# Editing a nanobody against an Activator of Hsp90 ATPase-like protein

Target, an Activator of Hsp90 ATPase-like protein from Bacteroidota (possibly a single domain): METETKNYTFSFESSQTPQTIFETLIDVRKWWVGLFDEDIQGNSDILYEEFTFRAGDGIHYSRQQLNDLIHNQKVFWKVTESYHSFIEKTDEWTNTKFGFEISKEGDKSKVTFTHYGLVPKFECYNDCSSAWTQYLEILAEKLK

Starting nanobody: EVQLVESGGGLVQAGGSLRLSCVASGIDLSGTITAWYRQPPGNERDWVATIGTLFTTYADSVKGRFTVSRDNAKNTLYLQMNSLEPEDTATYYCWDMNGGIWGQGTLVTVSS

Here is the predicted structure of the unmutated complex.
């Protein structure tokens, strides 16, 4: 009950430097790929520029703008347009935001992904959270 | 222990059909996203098809020829492959997204 409004989040540790982590995260082609024949167009790594993400023959389409950035510490994109063909509220990702925060924890870094607005009441929540978790587990292994 | 066991592979002529099965234990497939991948000899593993809780979707190369389905009562994922081509020759893997678990693979060889 108390978690019904909690945003999707996923955290992992990395032995890589904050710079190496940040350079990987800001380029979505390095981590948001490999599961559903993804097609990414545009720039994820330039402040205020947009990229589109299309996966699974169009079951998911979204457009994101990089608009919250602190070098080696924070990278967030705002979803400016979305379409999930398999749910009734097809645009429910629109105006949500997702991204990463990097903090030092001793000799390692903690990387935290949050999708602000992706909550259990979303029609896609089970499928969307499952997909996020798999992309992020693979990313965590890459940056371990 | 979560386990995925593929079966149904074999040798088939071009134009033929095969049905692959993936039986799961230790996990309930009805609440997960599961997928078929294939690895052609000497190549990287390619995505083939996915079934989620609300959708099915396919790679362009198999769309219209392959059908993914799930029998929840048997906890089994299926891949029906029709109009097979030599380019479909590969080891086919079942994959569970929530657990990140792969099966052992089943070999499909399509001869001309």
């Amino acid at each position: 009950m108390e978690t019904e409004t909690k945003n999707y989040t996923f955290s992992f540790e990395s032995s890589q430097t904050p710079q190496t982590i940040f350079e990987t995260l800001i380029d979505v082609r390095k981590w948001w790929v490999g599961l559903f024949d993804e097609d990414i167009q545009g720039n994820s790594d330039i402040l205020y520029e947009e990229f589109t993400f299309r996966a699974g023959d169009g079951i998911h389409y979204s457009r994101q703008q990089l608009n919250d950035l602190i070098h080696n510490q924070k990278v967030f994109w705002k979803v400016t347009e979305s379409y999930h063909s398999f749910i009734e509220k097809t645009d429910e990702w629109t105006n949500t935001k997702f991204g990463f925060e990097i903090s030092k924890e001793g000799d390692k870094s903690k990387v935290t992904f949050t999708h602000y607005g992706l909550v259990p009441k979303f029609e896609c929540y089970n499928d969307c959270s499952s997909a996020w978790t798999q992309y992020l587990e693979i990313l965590a292994e890459k940056l371990k | 222990e979560v386990q995925l066991v593929e079966s149904g592979g074999g040798l088939v002529q071009a134009g033929g059909s095969l049905r692959l099965s993936c039986v799961a234990s230790g996990i309930d497939l009805s609440g997960t996203i599961t997928a078929w991948y294939r690895q052609p000899p000497g190549n990287e593993r390619d995505w083939v098809a996915t079934i989620g809780t609300l959708f099915t979707t396919y790679a362009d190369s198999v769309k219209g020829r392959f059908t993914v389905s799930r029998d929840n009562a048997k906890n089994t994922l299926y891949l029906q492959m029709n109009s097979l081509e030599p380019e479909d020759t590969a080891t086919y893997y079942c994959w569970d997204m929530n657990g990140g678990i792969w099966g052992q693979g089943t070999l499909v060889t399509v001869s001309s």

The site combined helical target residues, including Asp127, Ser130, Ala131 and Gln134, with loops carrying Leu35, Phe36, Gly56, Asp57, Ile59 and Phe86. The nanobody's CDR2 lay against Asp127, Phe86 and Ile59, its CDR1 against Ser130, and its CDR3 against Leu35, Phe36 and Gln134, with framework residues also meeting the loops. Nanobody numbering is sequential along the chain, and every edit was made in the nanobody, on the current lead.

All structures and outcomes here were computed, and none was confirmed by experiment.

## 1. F55S and M97Q

Together, F55S in CDR2 and M97Q in CDR3 were predicted to weaken binding greatly. Phe55 had rested against the target's Ile59, Phe86 and Asp127, and Met97 against its Phe36 and Gln134. The variant could not be placed reliably. Both edits made a hydrophobic contact polar, so either could have been responsible.

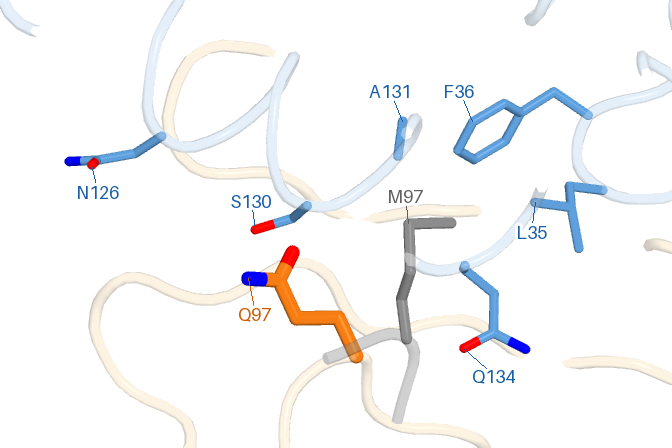
M97Q laid onto the earlier pose, with the old side chain gray, the new one orange, and target residues including Phe36 and Gln134 blue. Dashes in these pictures mark polar contacts in a single prediction; the discussion ignores those that don't recur across predictions.

## 2. F55L and N98E

With F55L and N98E, predicted affinity was far lower, and the binding geometry became uncertain. Leucine kept position 55 hydrophobic but lacked a ring to lay against the target's Phe86. Asn98 in CDR3 had no stable contact to lose, which cast suspicion on F55L, although the added charge could also have mattered.

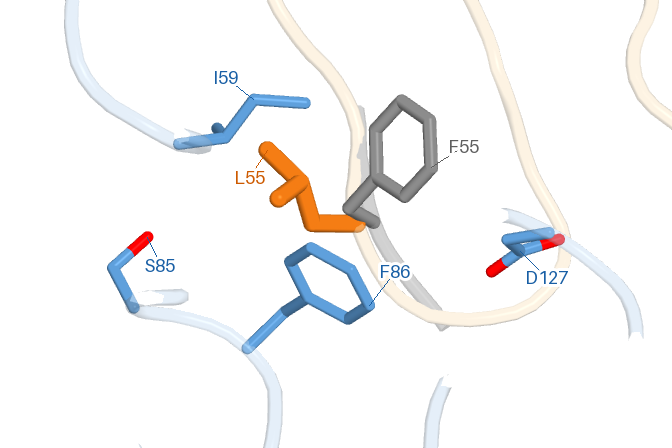
F55L laid onto the earlier pose, with target Ile59, Phe86 and Asp127.

## 3. F55N and G100S

Pairing F55N with G100S sharply reduced predicted binding, and no dependable complex emerged. Gly100 in CDR3 had made no lasting contact, whereas a small polar amide at 55 seemed a poor partner for the target's Ile59 and Phe86. An effect of Ser100 on loop shape could not be excluded.

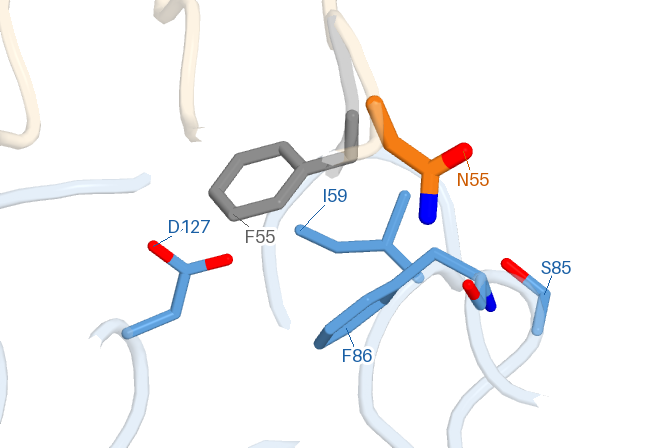
F55N laid onto the earlier pose, near target Ile59 and Phe86.

## 4. T53R

The CDR2 edit T53R was expected to reduce affinity severely. Thr53 had sat against the target's Asp127, hydrogen bonding to it through both backbone and side chain. Arginine might seem a natural partner for aspartate, yet the variant had no trustworthy placement. A short hydroxyl-bearing side chain probably suited this close approach better.

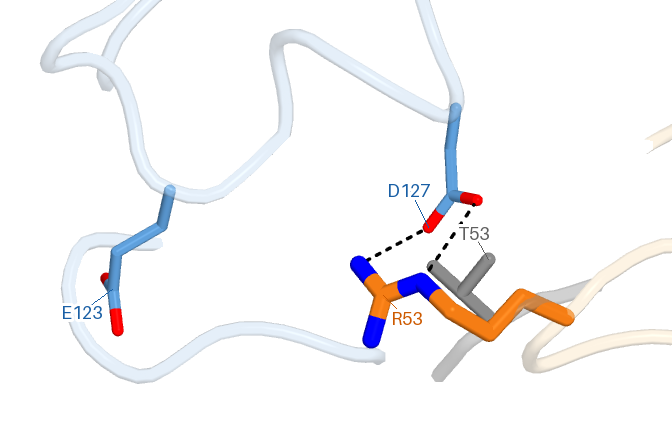
T53R beside target Glu123 and Asp127.

## 5. G52P and W95T

Predicted binding fell steeply with G52P and W95T, leaving the complex poorly defined. Gly52 in CDR2 had only grazed the target's Asp127, while Trp95 in CDR3 had covered its Leu35 and Gln134. Proline could have distorted CDR2, and threonine offered much less surface than tryptophan, but these effects were not separable.

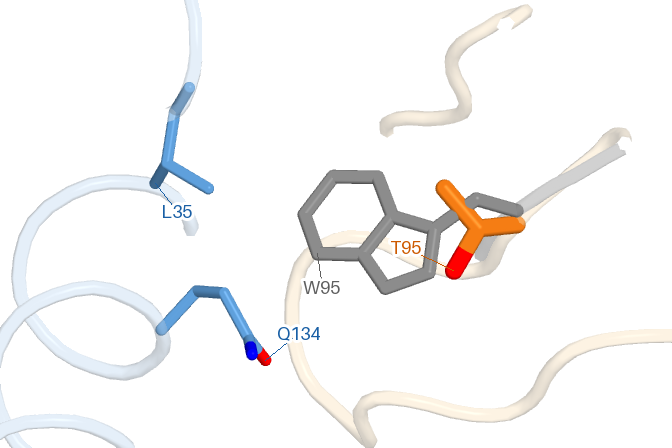
W95T laid onto the earlier pose, with target Leu35 and Gln134.

## 6. G52D

Alone, G52D was predicted to weaken binding drastically. Glycine had scarcely met the target's Asp127, yet replacing it left no reliable binding arrangement. Aspartate may have repelled Asp127, crowded the interface, or disfavored a backbone shape that glycine adopts easily.

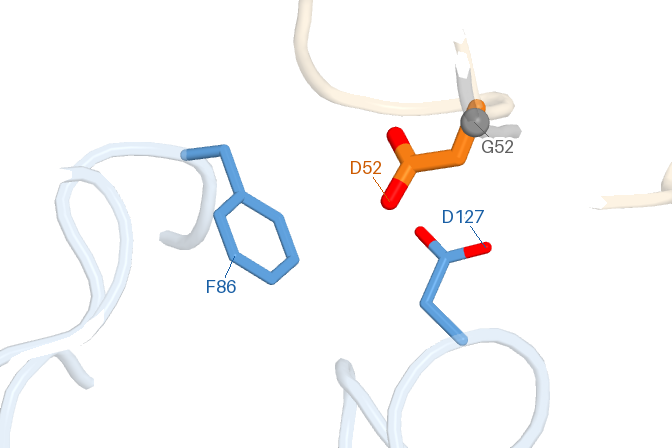
G52D laid onto the earlier pose, near target Phe86 and Asp127.

## 7. G52R and T53S

The variant carrying G52R and T53S had much lower predicted affinity and could not be positioned with confidence. Serine retained a hydroxyl that might have bonded to the target's Asp127, while arginine added considerable bulk next door. Crowding at 52 was the likelier explanation, though the loss of threonine's methyl group may have contributed.

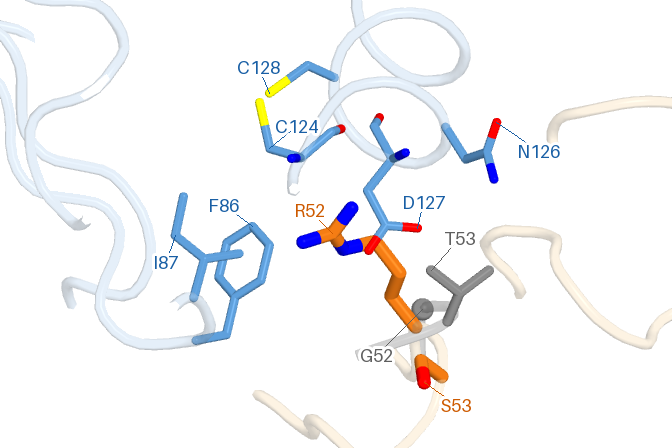
G52R and T53S laid onto the earlier pose, with target residues including Phe86 and Asp127.

## 8. I33M

I33M in CDR1 greatly improved predicted binding. Ile33 had leaned only on the target's Ser130. Met33 reached its Phe36, Asp127 and Ala131, and formed backbone hydrogen bonds to Ser130 and Gln134. The nanobody's Tyr37 also settled against target Leu35. The longer, flexible side chain appeared to fill space between helix and loop that branched isoleucine could not reach. This variant became the current lead.

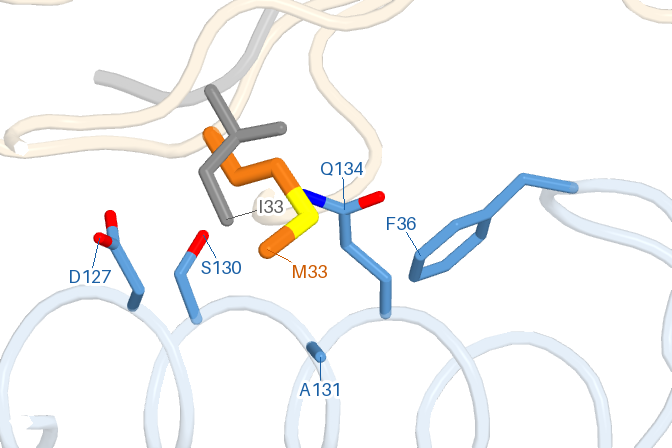
I33M among target Phe36, Asp127, Ser130, Ala131 and Gln134.

## 9. T53R and N98D

Adding T53R and N98D to the current lead reduced predicted binding. Arg53 kept the packing and backbone hydrogen bond to the target's Asp127 but lost threonine's side-chain bond, the plausible cost given variant 4. Asp98 hydrogen bonded to target Ser130, which Asn98 had merely brushed. The nanobody's Thr50 and Met97 gained contact with target Phe36, while Met33 left Ala131. Neither edit was kept.

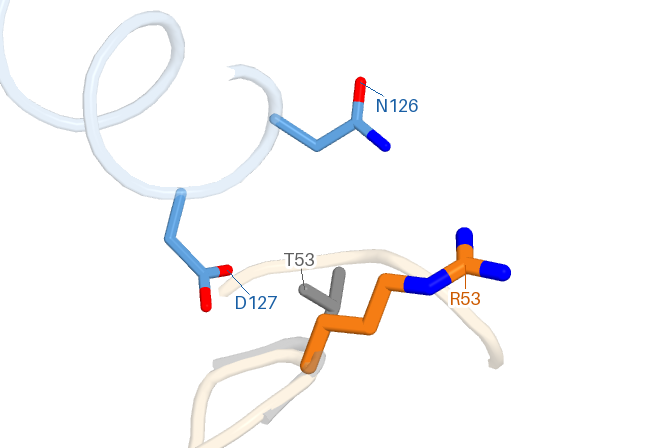
T53R beside target Asn126 and Asp127.

## 10. G31S and L54P

G31S in CDR1 and L54P in CDR2 were expected to reduce affinity substantially, and no credible complex was obtained. Gly31 had no persistent contact, but Leu54 had pressed against the target's Phe86 and made a backbone hydrogen bond to its Asp127. Proline lacks the backbone NH needed to donate such a bond, making L54P the more probable cause.

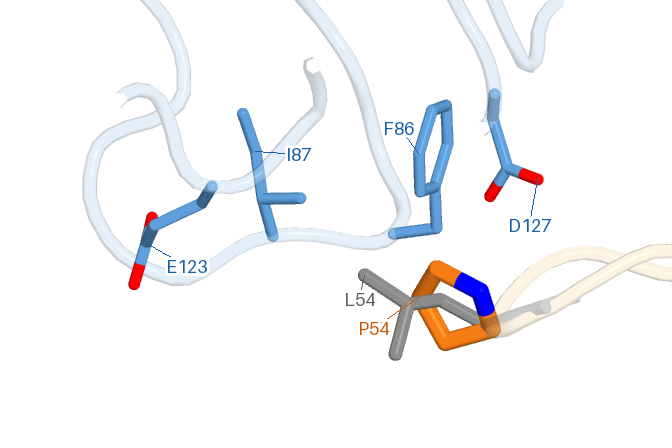
L54P laid onto the earlier pose, near target Phe86 and Asp127.

## 11. G52L

With G52L, predicted affinity was far lower. The glancing contact with the target's Asp127 gave way to an uncertain placement. Since uncharged leucine fared badly, as aspartate had, limited room or a need for glycine's flexibility explained position 52 better than charge did.

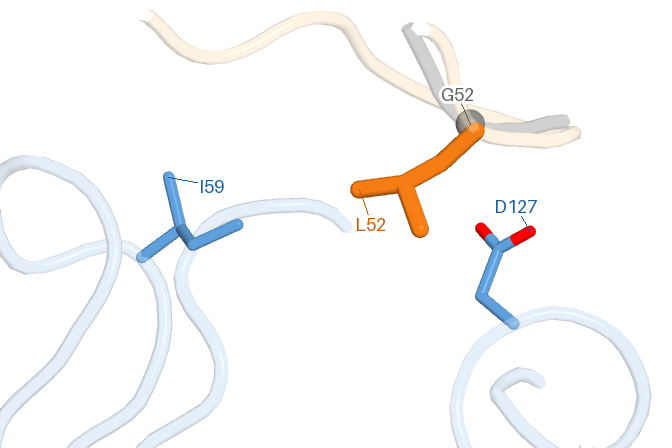
G52L with target Ile59 and Asp127.

## 12. M97L

M97L left predicted binding essentially unchanged. In the current lead, Met97 touched the target's Leu35 and Gln134, whereas Leu97 retained only Leu35. The nanobody's Asn98 gained a hydrogen bond to target Ser130, perhaps offsetting the loss. The edit was not carried forward.

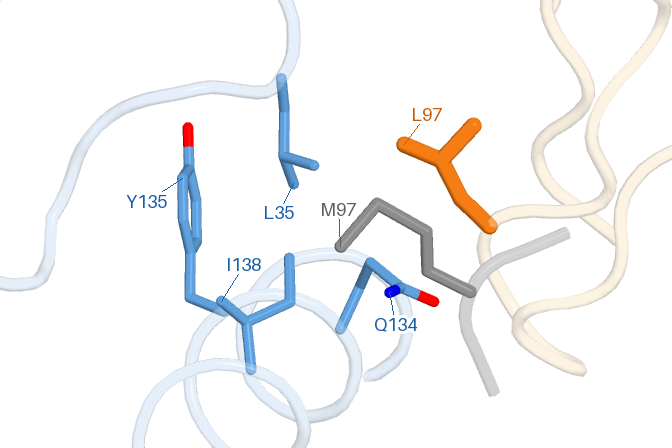
M97L with target Leu35, Gln134, Tyr135 and Ile138.

## 13. T57A and N98H

T57A in CDR2, combined with N98H, was predicted to strengthen binding. Thr57 had hydrogen bonded to the backbone of the target's Gly56 and lain against Gly56 and Ile59. Ala57 gave up that bond and nestled against target Asp57 and Ile59, while His98 only skimmed target Glu137.

The nanobody's Tyr58 gained a backbone hydrogen bond to target Asp57, its Asp60 no longer sat close to that like charge, and its Thr50 met target Phe36. A smaller residue at 57 may have let this region settle better, though neither edit was tested alone. Both entered the current lead.

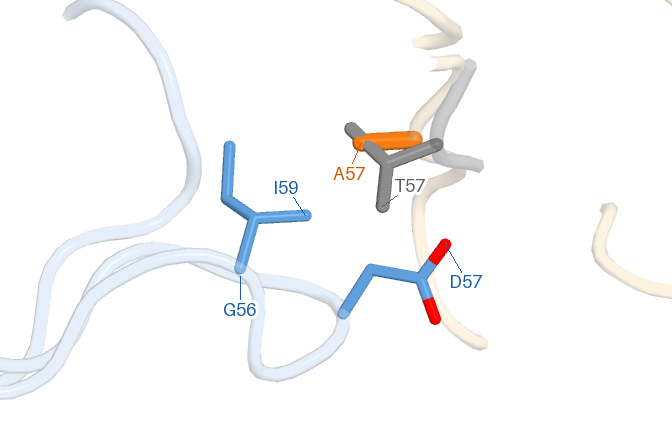
T57A beside target Gly56, Asp57 and Ile59.

## 14. G52Q and F55R

Predicted binding was greatly reduced by G52Q with F55R, and the nanobody's position became unreliable. Glutamine added bulk where glycine had just reached the target's Asp127, and arginine put a charge where phenylalanine had met its Ile59 and Phe86. Either could have sufficed.

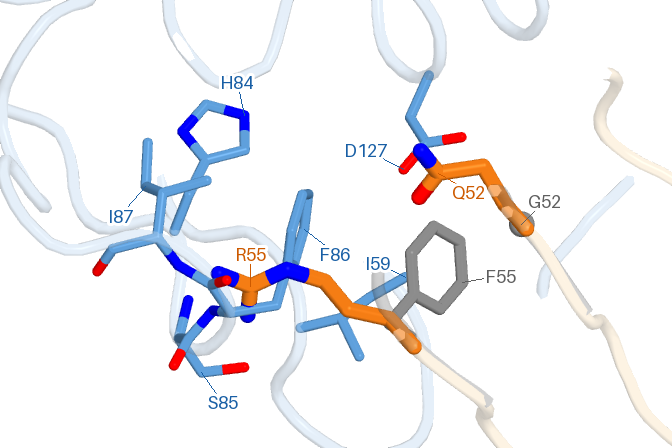
G52Q and F55R laid onto the earlier pose, with target residues including Ile59, Phe86 and Asp127.

## 15. W95F and M97R

Predicted affinity stayed about the same with W95F and M97R. Phe95 preserved tryptophan's contacts with the target's Leu35 and Gln134 but not Ile138. Arg97 traded methionine's contact with Gln134 for packing against Ile138 and a hydrogen bond to the backbone of target Gly34. The nanobody's Met33 also regained a backbone hydrogen bond to Ser130. Gains and losses may have balanced, and the current lead was retained.

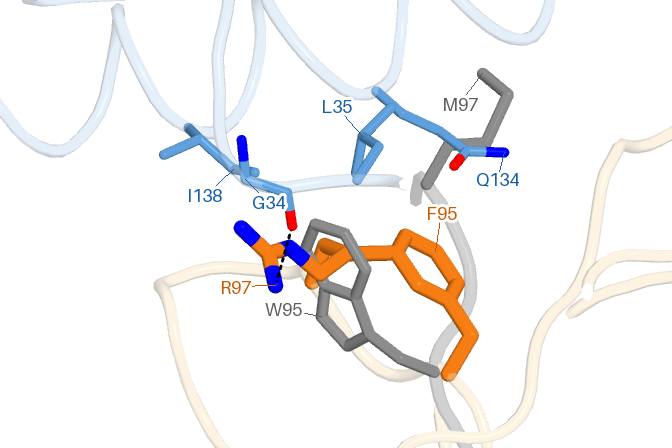
W95F and M97R, with the old binder laid onto the new pose, near target Gly34, Leu35, Gln134 and Ile138.

## 16. M97F and H98D

The pair M97F and H98D was expected to enhance affinity. Met97 had contacted only the target's Gln134, but Phe97 spread across Phe36, Ser130, Ala131 and Gln134. Position 98 stayed peripheral, exchanging a faint contact with target Glu137 for one with Ser130. The nanobody's Trp95 left target Leu35 and gained a hydrogen bond to Gln134. The ring's broader packing was a plausible source of the gain, although it was not isolated. Both edits joined the current lead.

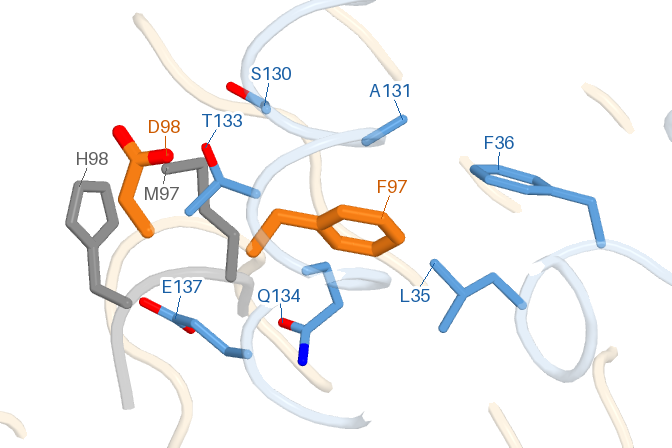
M97F and H98D with target residues including Phe36, Ser130, Ala131 and Gln134.

## 17. G52D and Y58H

Combining G52D and Y58H in CDR2 made predicted affinity much lower, with no well-defined complex. Tyr58 had bonded to the target's Asp57 through its backbone, which histidine could in principle also do. Aspartate at 52, near target Asp127, had been damaging alone in variant 6, so little could be inferred about Y58H.

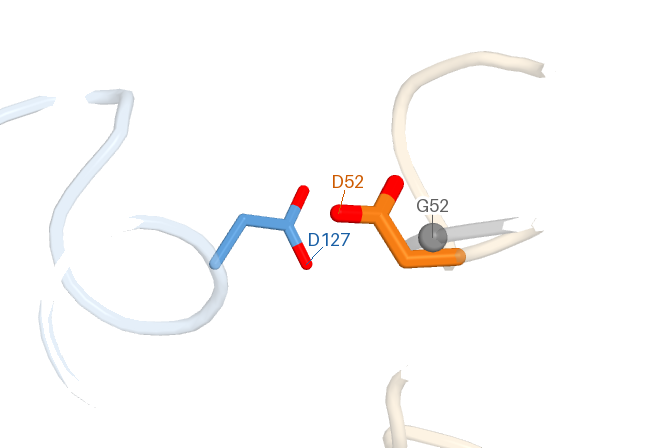
G52D laid onto the earlier pose, beside target Asp127.

## The final design and what the target wants

The best design overall was variant 16, which differed from the start by I33M, T57A, M97F and N98D. Its predicted binding was greatly improved, and its interface was modelled with confidence.

Final nanobody: EVQLVESGGGLVQAGGSLRLSCVASGIDLSGTMTAWYRQPPGNERDWVATIGTLFTAYADSVKGRFTVSRDNAKNTLYLQMNSLEPEDTATYYCWDFDGGIWGQGTLVTVSS

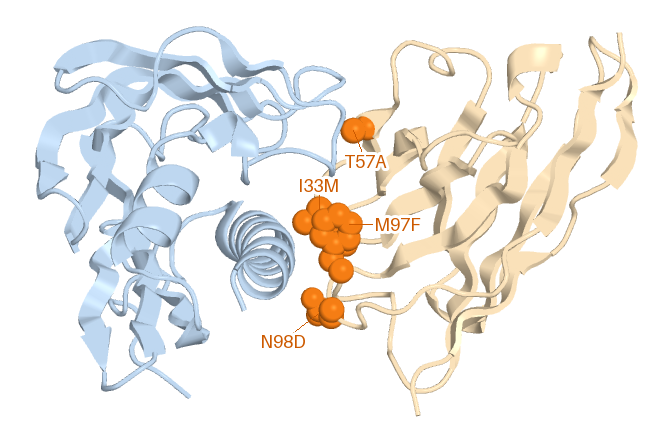
The whole final complex, with the target pale blue, the nanobody pale orange, and side chains that differ from the start as orange spheres.

The predictions favored a nanobody that preserved CDR2's close fit around the target's Asp127 and Phe86. That meant glycine at 52, a short hydrogen-bonding threonine at 53, hydrophobic leucine with a free backbone NH at 54, and aromatic phenylalanine at 55. They argued against side chains at 52 and arginine at 53, while the evidence against changing 54 and 55 came only from paired edits.

They also favored hydrophobic bulk between the target's Phe36 and its helix: flexible methionine at 33, the clearest single gain, and phenylalanine at 97, although leucine and arginine were accommodated there. Position 95 appeared to suit an aromatic ring against target Gln134, while 98 remained peripheral. Along the target's loops, the favored design paired a small alanine at 57 with Tyr58's backbone bond and Lys63's salt bridge to target Asp57. Framework Tyr37 and Trp47, never edited, completed the modelled interface against the target's Leu35 and Phe36.